# Tuning an antibody Fv against TatB

The target is preprotein translocase subunit TatB, from Bacillota: MVDARGCSCPEPVIMIKKALSSKESRYEMMVDSKNALENVTRFVKGEGYDVVVTEENGEYKLVITK

The starting Fv, with heavy (HC) and light (LC) chains each numbered sequentially: VH: QVQLVQSGAEVKKPGASVKVSCKASGYTFTSNDINWMRQAPGQGLEWMGWINPDKGTPTYADKFQGRVTFTLDTSISTAYMELSRLRSDDTAVYYCAREDSHTFALDYWGQGTLVTVSS VL: DVVMTQSPLSLPVTLGQPASISCRSSQSVQYGEAGYLLHWYLQKPGQSPQLLIYLVSNRASGVPDRFSGSGSGTDFTLKISRVEAEDVGVYYCMQVIHLPNTFGQGTKLEIK

This is the structural model for those sequences.
């Protein structure tokens, strides 16, 4: 679980980049802005992952899978 | 006053190993990843990988995978890089650097450690 | 690997004149719509590298305002408005979005 709530650019993207270096098949991440959600989603899709997003109370949970 | 102080120069024969230390001060050691770079004489900088001092999890550039090991001793705020099966083309100055947690730039660097590999 | 290409590799400059160093990436180094994970370092003779510019255009602490960075897409530029003797050294750009992290080959700035 990568928790990037309260973080500003570029932190969320680098946090997930570093998590992806473990080369696992599934990651979970939290962000709390649409800008971070869009940037992380673009990055992980560019790295070949799929993403499913759920929103609750202005926070976003990403499930990132390959 | 963040400072990274590395161990002294080493002379090694091919096939040996070397372990370089990097002692950090002036900040909370577990708050920032430590990156390792090298620079062969007259050449540019080459990234070798990083280690997360909070979790102890290293990441290595593929070129060094299998020959390099990053370790820590958090009780003395020290990171280590060990390179094995040394070759003459491993002759270089080795650097540790602190990665800023917000920008991911290498904001403080050690003074460098010259490792000379010669027969 | 992302290849970072600097030009020129050797840059002789007259004191007090401007200097410009180019860095081009083989792939996008973008982390957001307008943001790029690209940093510049200066290695003065006999010293360790030091952070000069982070995130394209932000000066590191203590860096004089004669240094500026710019760029977008895959093309980035470091400028020195008036070169001083203390600016001599090798300048490196670095990308940190794609593994492995990579540096440019370096640009050696010398006073002519």
């Amino acid at each position: 679980m990568v928790d990037a709530r309260g973080c500003s650019c570029p932190e969320p993207v680098i946090m997930i980049k570093k998590a992806l270096s473990s080369k696992e098949s599934r990651y979970e991440m939290m962000v709390d802005s649409k800008n971070a959600l869009e940037n992380v989603t673009r990055f992980v899709k560019g790295e070949g992952y799929d993403v499913v997003v759920t929103e609750e109370n202005g926070e976003y949970k990403l499930v990132i899978t390959k | 006053q963040v400072q990274l102080v590395q161990s002294g120069a080493e002379v090694k024969k091919p096939g040996a190993s070397v372990k370089v230390s990097c002692k950090a001060s002036g900040y909370t050691f577990t708050s920032n990843d430590i990156n390792w770079m090298r620079q062969a004489p007259g050449q540019g900088l080459e990234w070798m990988g990083w280690i997360n001092p909070d979790k102890g999890t290293p990441t290595y550039a593929d070129k060094f995978q299998g020959r390099v090991t990053f370790t820590l001793d958090t009780s003395i705020s020290t990171a280590y890089m060990e390179l094995s099966r040394l070759r003459s083309d491993d002759t270089a100055v080795y650097y540790c650097a602190r990665e800023d947690s917000h920008t991911f730039a290498l904001d403080y660097w050690g003074q460098g450690t010259l490792v000379t590999v010669s027969s | 690997d992302v290849v970072m290409t600097q030009s020129p590799l050797s840059l002789p400059v007259t004191l007090g004149q401007p200097a410009s160093i180019s860095c081009r990436s083989s792939q996008s180094v973008q982390y957001g719509e307008a943001g790029y994970l690209l940093h510049w370092y200066l290695q003065k003779p006999g010293q360790s590298p030091q952070l000069l510019i982070y995130l394209v255009s932000n000066r590191a602490s203590g860096v004089p305002d004669r240094f500026s960075g710019s760029g977008s897409g895959t093309d980035f530029t470091l400028k020195i408005s008036r070169v001083e003797a203390e600016d001599v050294g090798v300048y490196y750009c670095m990308q940190v979005i794609h593994l492995p992290n990579t540096f440019g080959q370096g640009t050696k700035l010398e006073i002519k």

The structures here are computed, so every effect on binding is a prediction rather than a measurement.

## 1. LC I97L

This variant ranks higher and becomes the baseline. Both isoleucine and leucine rest against target F43 from this CDR-L3 position. Moving the branch point farther from the backbone may let leucine fit the aromatic ring better.

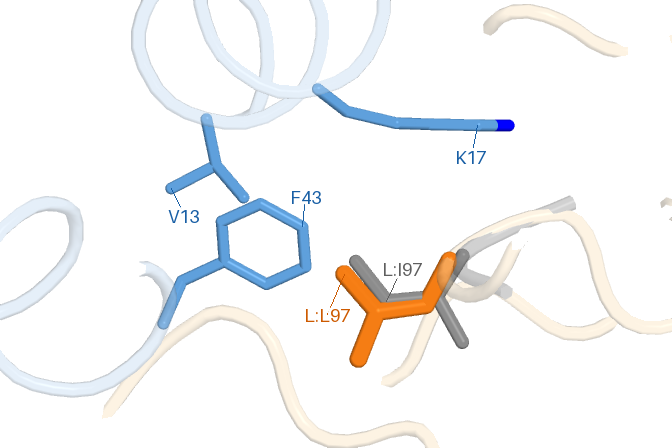
LC I97L beside target V13, K17 and F43, with the old side chain gray, the new one orange and target residues blue. Dashes in these pictures mark polar contacts in a single prediction; only those that persist from model to model count as bonds in the text.

## 2. LC Y31R

Predicted binding is much weaker. In the baseline, this CDR-L1 tyrosine lies against target C9, P10 and V13, while the variant cannot be placed reliably. A flexible, charged arginine probably suits that nonpolar patch poorly.

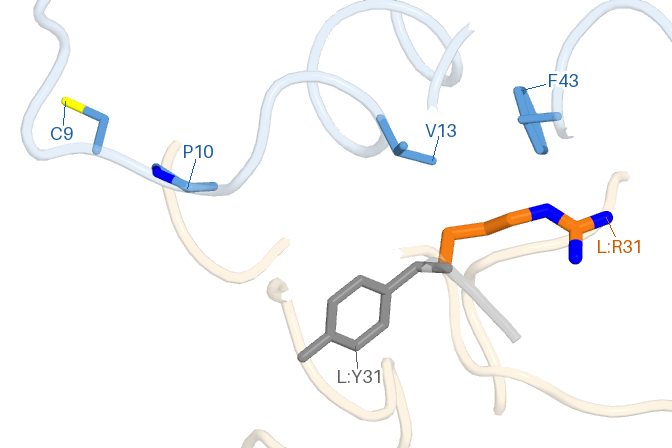
LC Y31R with target C9, P10, V13 and F43.

## 3. LC L97Q + LC H98N

The pair ranks far lower. In the baseline's CDR-L3, LC L97 contacts target F43 and LC H98 hydrogen-bonds to target E47. Both interactions may suffer, but the variant's placement is uncertain and neither mutation is tested alone.

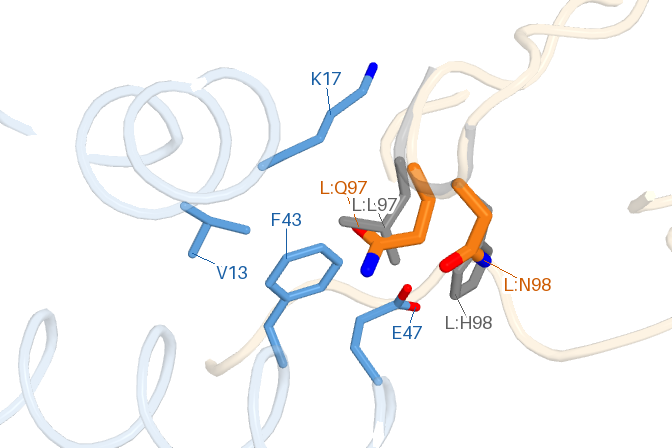
LC L97Q + LC H98N overlaid on the baseline pose, with target V13, K17, F43 and E47.

## 4. HC F104K + LC L97I

By the model, this variant is far less likely to bind, and no dependable structure emerges. The LC mutation undoes the gain of variant 1. In CDR-H3, lysine replaces a ring that lay against target P10, E11 and I14, which may add a penalty for burying charge.

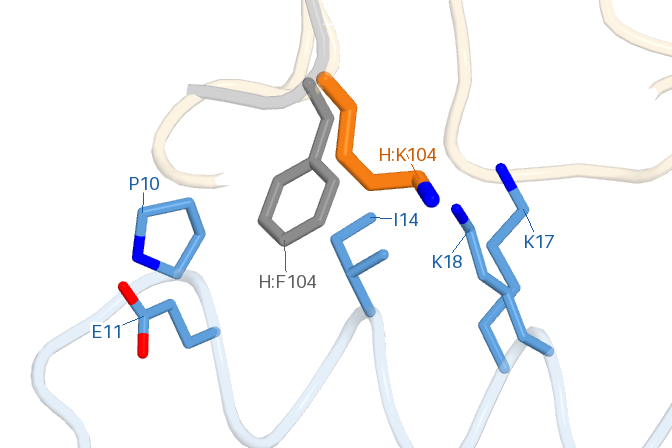
HC F104K overlaid on the baseline pose, with target P10, E11, I14, K17 and K18.

## 5. LC V96Q

The mutation is predicted to be harmless but no help, so the baseline stays. This CDR-L3 residue hydrogen-bonds to target K17 through its backbone, which glutamine can do as well as valine. Elsewhere, HC H102 loses its hydrogen bond to target E11 at no evident cost.

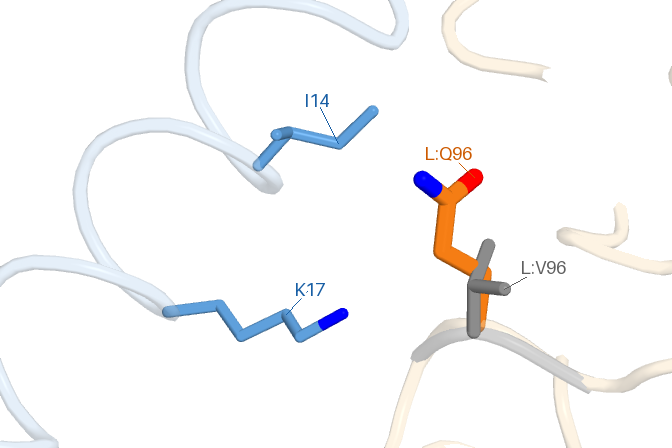
LC V96Q near target I14 and K17.

## 6. LC N101D

Predicted binding is much stronger, and the mutation joins LC I97L in the baseline. The CDR-L3 asparagine's hydrogen bond to target K17 becomes a salt bridge. Aspartate is nearly the same size, so it probably adds charge attraction with little rearrangement.

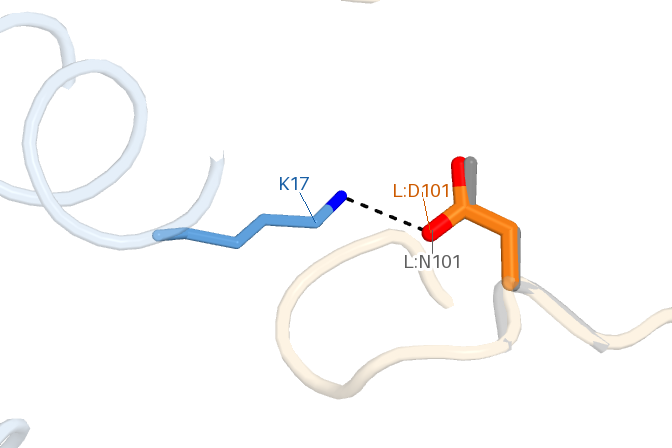
LC N101D beside target K17.

## 7. LC Y31W + LC E33H

Together, these CDR-L1 mutations are predicted to be very harmful. Tryptophan covers target C9, P10 and V13 as tyrosine did, and LC position 33 only grazes target N39 either way. The contacts do not explain the drop, though extra bulk or lost negative charge could contribute.

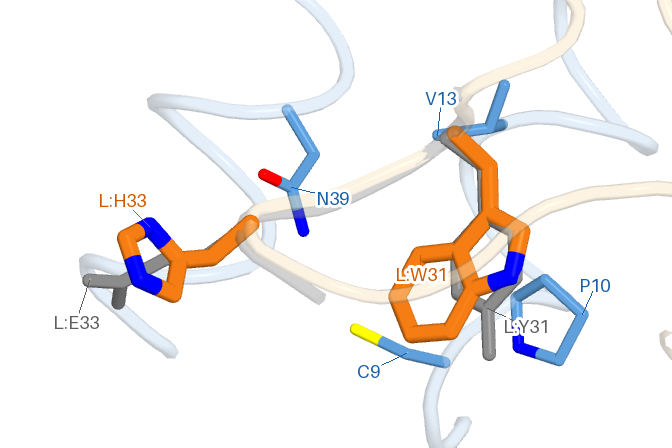
LC Y31W + LC E33H with target C9, P10, V13 and N39.

## 8. HC H102K + LC D101Y

This variant ranks far below the baseline. In CDR-H3, lysine only skims target P10 and E11, as histidine did. The tyrosine reduces the salt bridge with target K17 to a hydrogen bond. HC W50 also loses its packing against target K17, and LC L99 against target K17 and S21, suggesting that the large ring disturbs its neighbors.

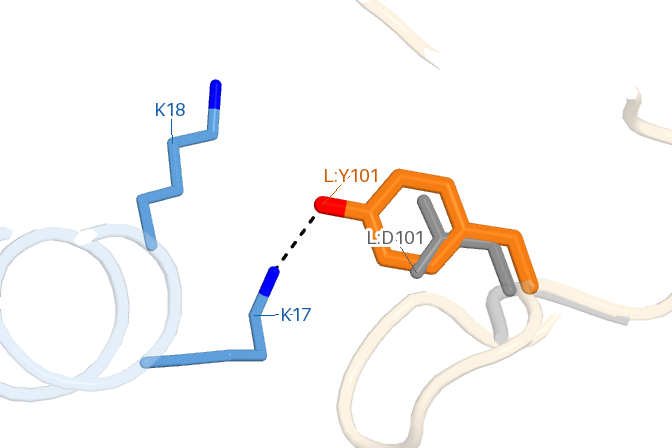
LC D101Y near target K17 and K18.

## 9. LC Y31W + LC L97F

The model finds this pair much less likely to bind. LC W31 retains the tyrosine's partners, and LC F97 reaches target V13 as well as F43, so lost contacts are not the explanation. LC Y31W is shared with variant 7 and is a suspect, but the two larger rings could also crowd the patch together.

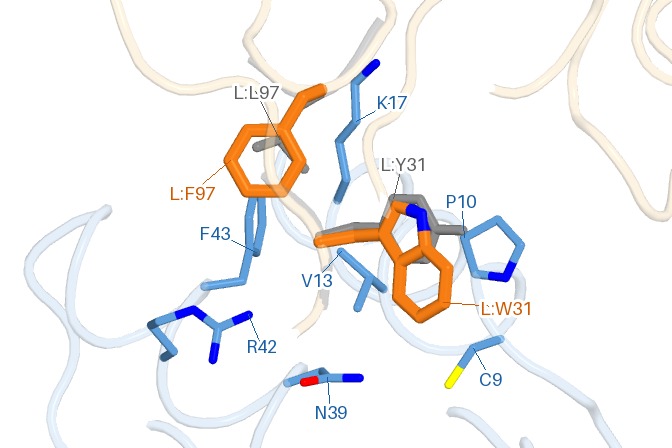
LC Y31W + LC L97F among target residues including C9, P10, V13 and F43.

## 10. HC F104V + LC L99P

Predicted binding is weaker. Valine keeps the packing against target I14 but gives up P10 and E11. Proline in CDR-L3 holds target K17 but loses S21, and LC Y31 no longer rests on target C9. Reduced packing or proline's backbone constraint could be responsible.

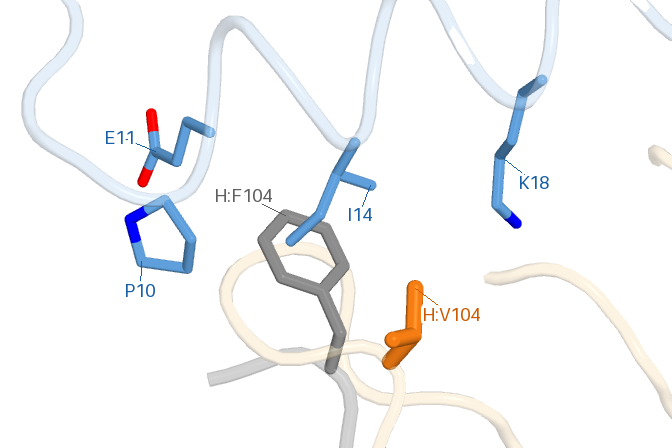
HC F104V with target P10, E11, I14 and K18.

## 11. HC H102K + HC F104G

This variant ranks far higher, and both mutations enter the baseline. HC K102 brushes target I14 in addition to the light P10 and E11 contacts that histidine made. HC G104 gives up the phenylalanine's packing and scarcely reaches target I14.

These contacts do not account for the gain. Glycine may relax CDR-H3, and lysine may be drawn toward the acidic target E11, but neither can be credited alone.

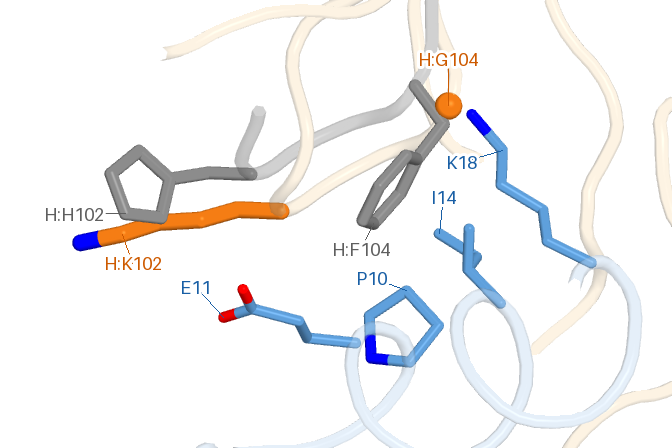
HC H102K + HC F104G with target P10, E11, I14 and K18.

## 12. LC L97D

The mutation is predicted to be very harmful. Leucine's packing against target F43 gives way to glancing contacts with target K17 and F43. A short, charged side chain is probably a poor partner for the ring, and it forms no compensating salt bridge with the lysine.

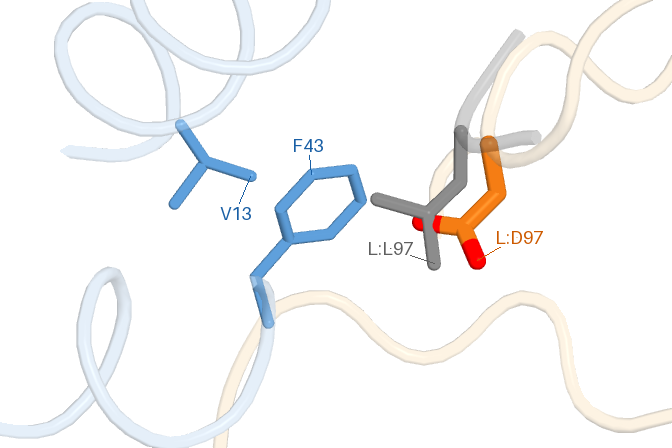
LC L97D near target V13 and F43.

## 13. LC V96W

This variant ranks lower. The backbone hydrogen bond to target K17 persists, and HC K102 even gains a salt bridge to target E11, leaving the decline unexplained by contacts. Since glutamine was tolerated on an earlier baseline, tryptophan may simply be too bulky.

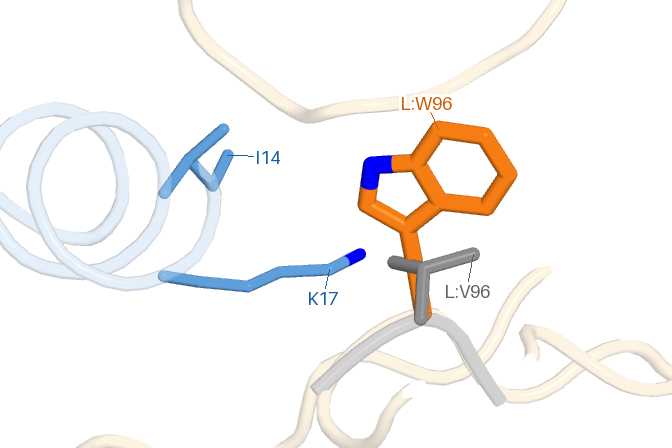
LC V96W beside target I14 and K17.

## 14. HC T59S

Predicted binding is about the same, and the baseline keeps threonine. That CDR-H2 residue both hydrogen-bonds to and rests against target S21, which serine hardly touches. A new salt bridge between HC D62 and target K23 may offset the loss.

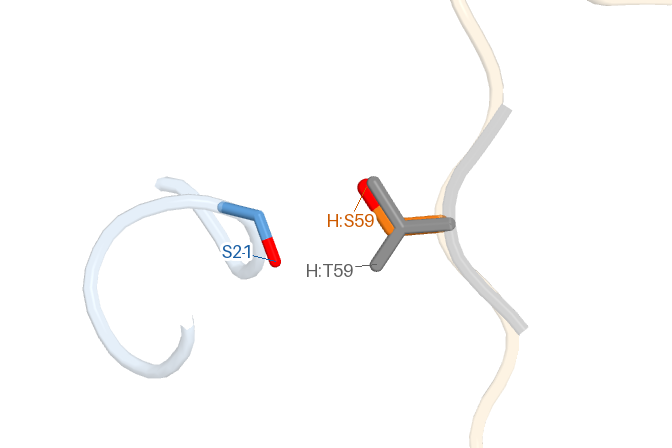
HC T59S next to target S21.

## 15. HC T103V + LC E33D

The pair ranks level with the baseline and is not carried forward. In CDR-H3, valine stays as marginal to target P10 and I14 as threonine was. LC D33 trades a faint contact with target N39 for a salt bridge to target R42. Its benefit may be canceled by the cost of shedding water, or by the other mutation.

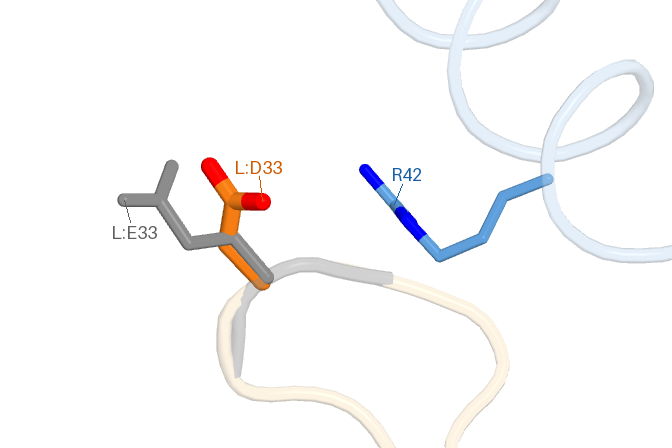
LC E33D beside target R42.

## The resulting design and what TatB wants

The best design carries HC H102K + HC F104G + LC I97L + LC N101D, and its predicted binding is far stronger than the start's: VH: QVQLVQSGAEVKKPGASVKVSCKASGYTFTSNDINWMRQAPGQGLEWMGWINPDKGTPTYADKFQGRVTFTLDTSISTAYMELSRLRSDDTAVYYCAREDSKTGALDYWGQGTLVTVSS VL: DVVMTQSPLSLPVTLGQPASISCRSSQSVQYGEAGYLLHWYLQKPGQSPQLLIYLVSNRASGVPDRFSGSGSGTDFTLKISRVEAEDVGVYYCMQVLHLPDTFGQGTKLEIK

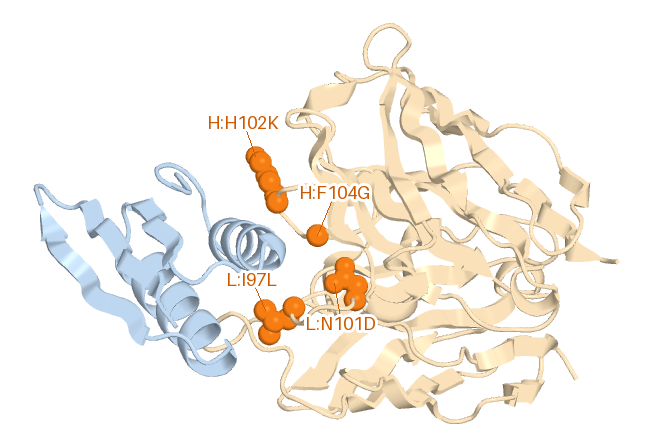
The final complex, with the target pale blue, the binder pale orange and side chains that differ from the start as orange spheres.

The predictions favor acidic partners for the target's helical lysines. In the confidently modeled final interface, LC D101 pairs with target K17, while HC D33 and HC E99 pair with target K18. HC W50 lies against both lysines, and LC L99 and the LC V96 backbone further engage target K17. Hydrogen bonds link HC T59 to target S21 and LC H98 to target E47.

On the nonpolar surface, they favor leucine at LC 97 against target F43 and tyrosine at LC 31 over target C9, P10 and V13, with LC L37 and LC L55 also meeting target P10. In CDR-H3, they favor HC K102 and HC G104 as a pair, despite their sparse contact.

The model argues against arginine at LC 31, aspartate at LC 97 and tryptophan at LC 96. Larger aromatics at LC 31, 97 and 101 and proline at LC 99 also look risky, though that evidence comes only from paired mutations.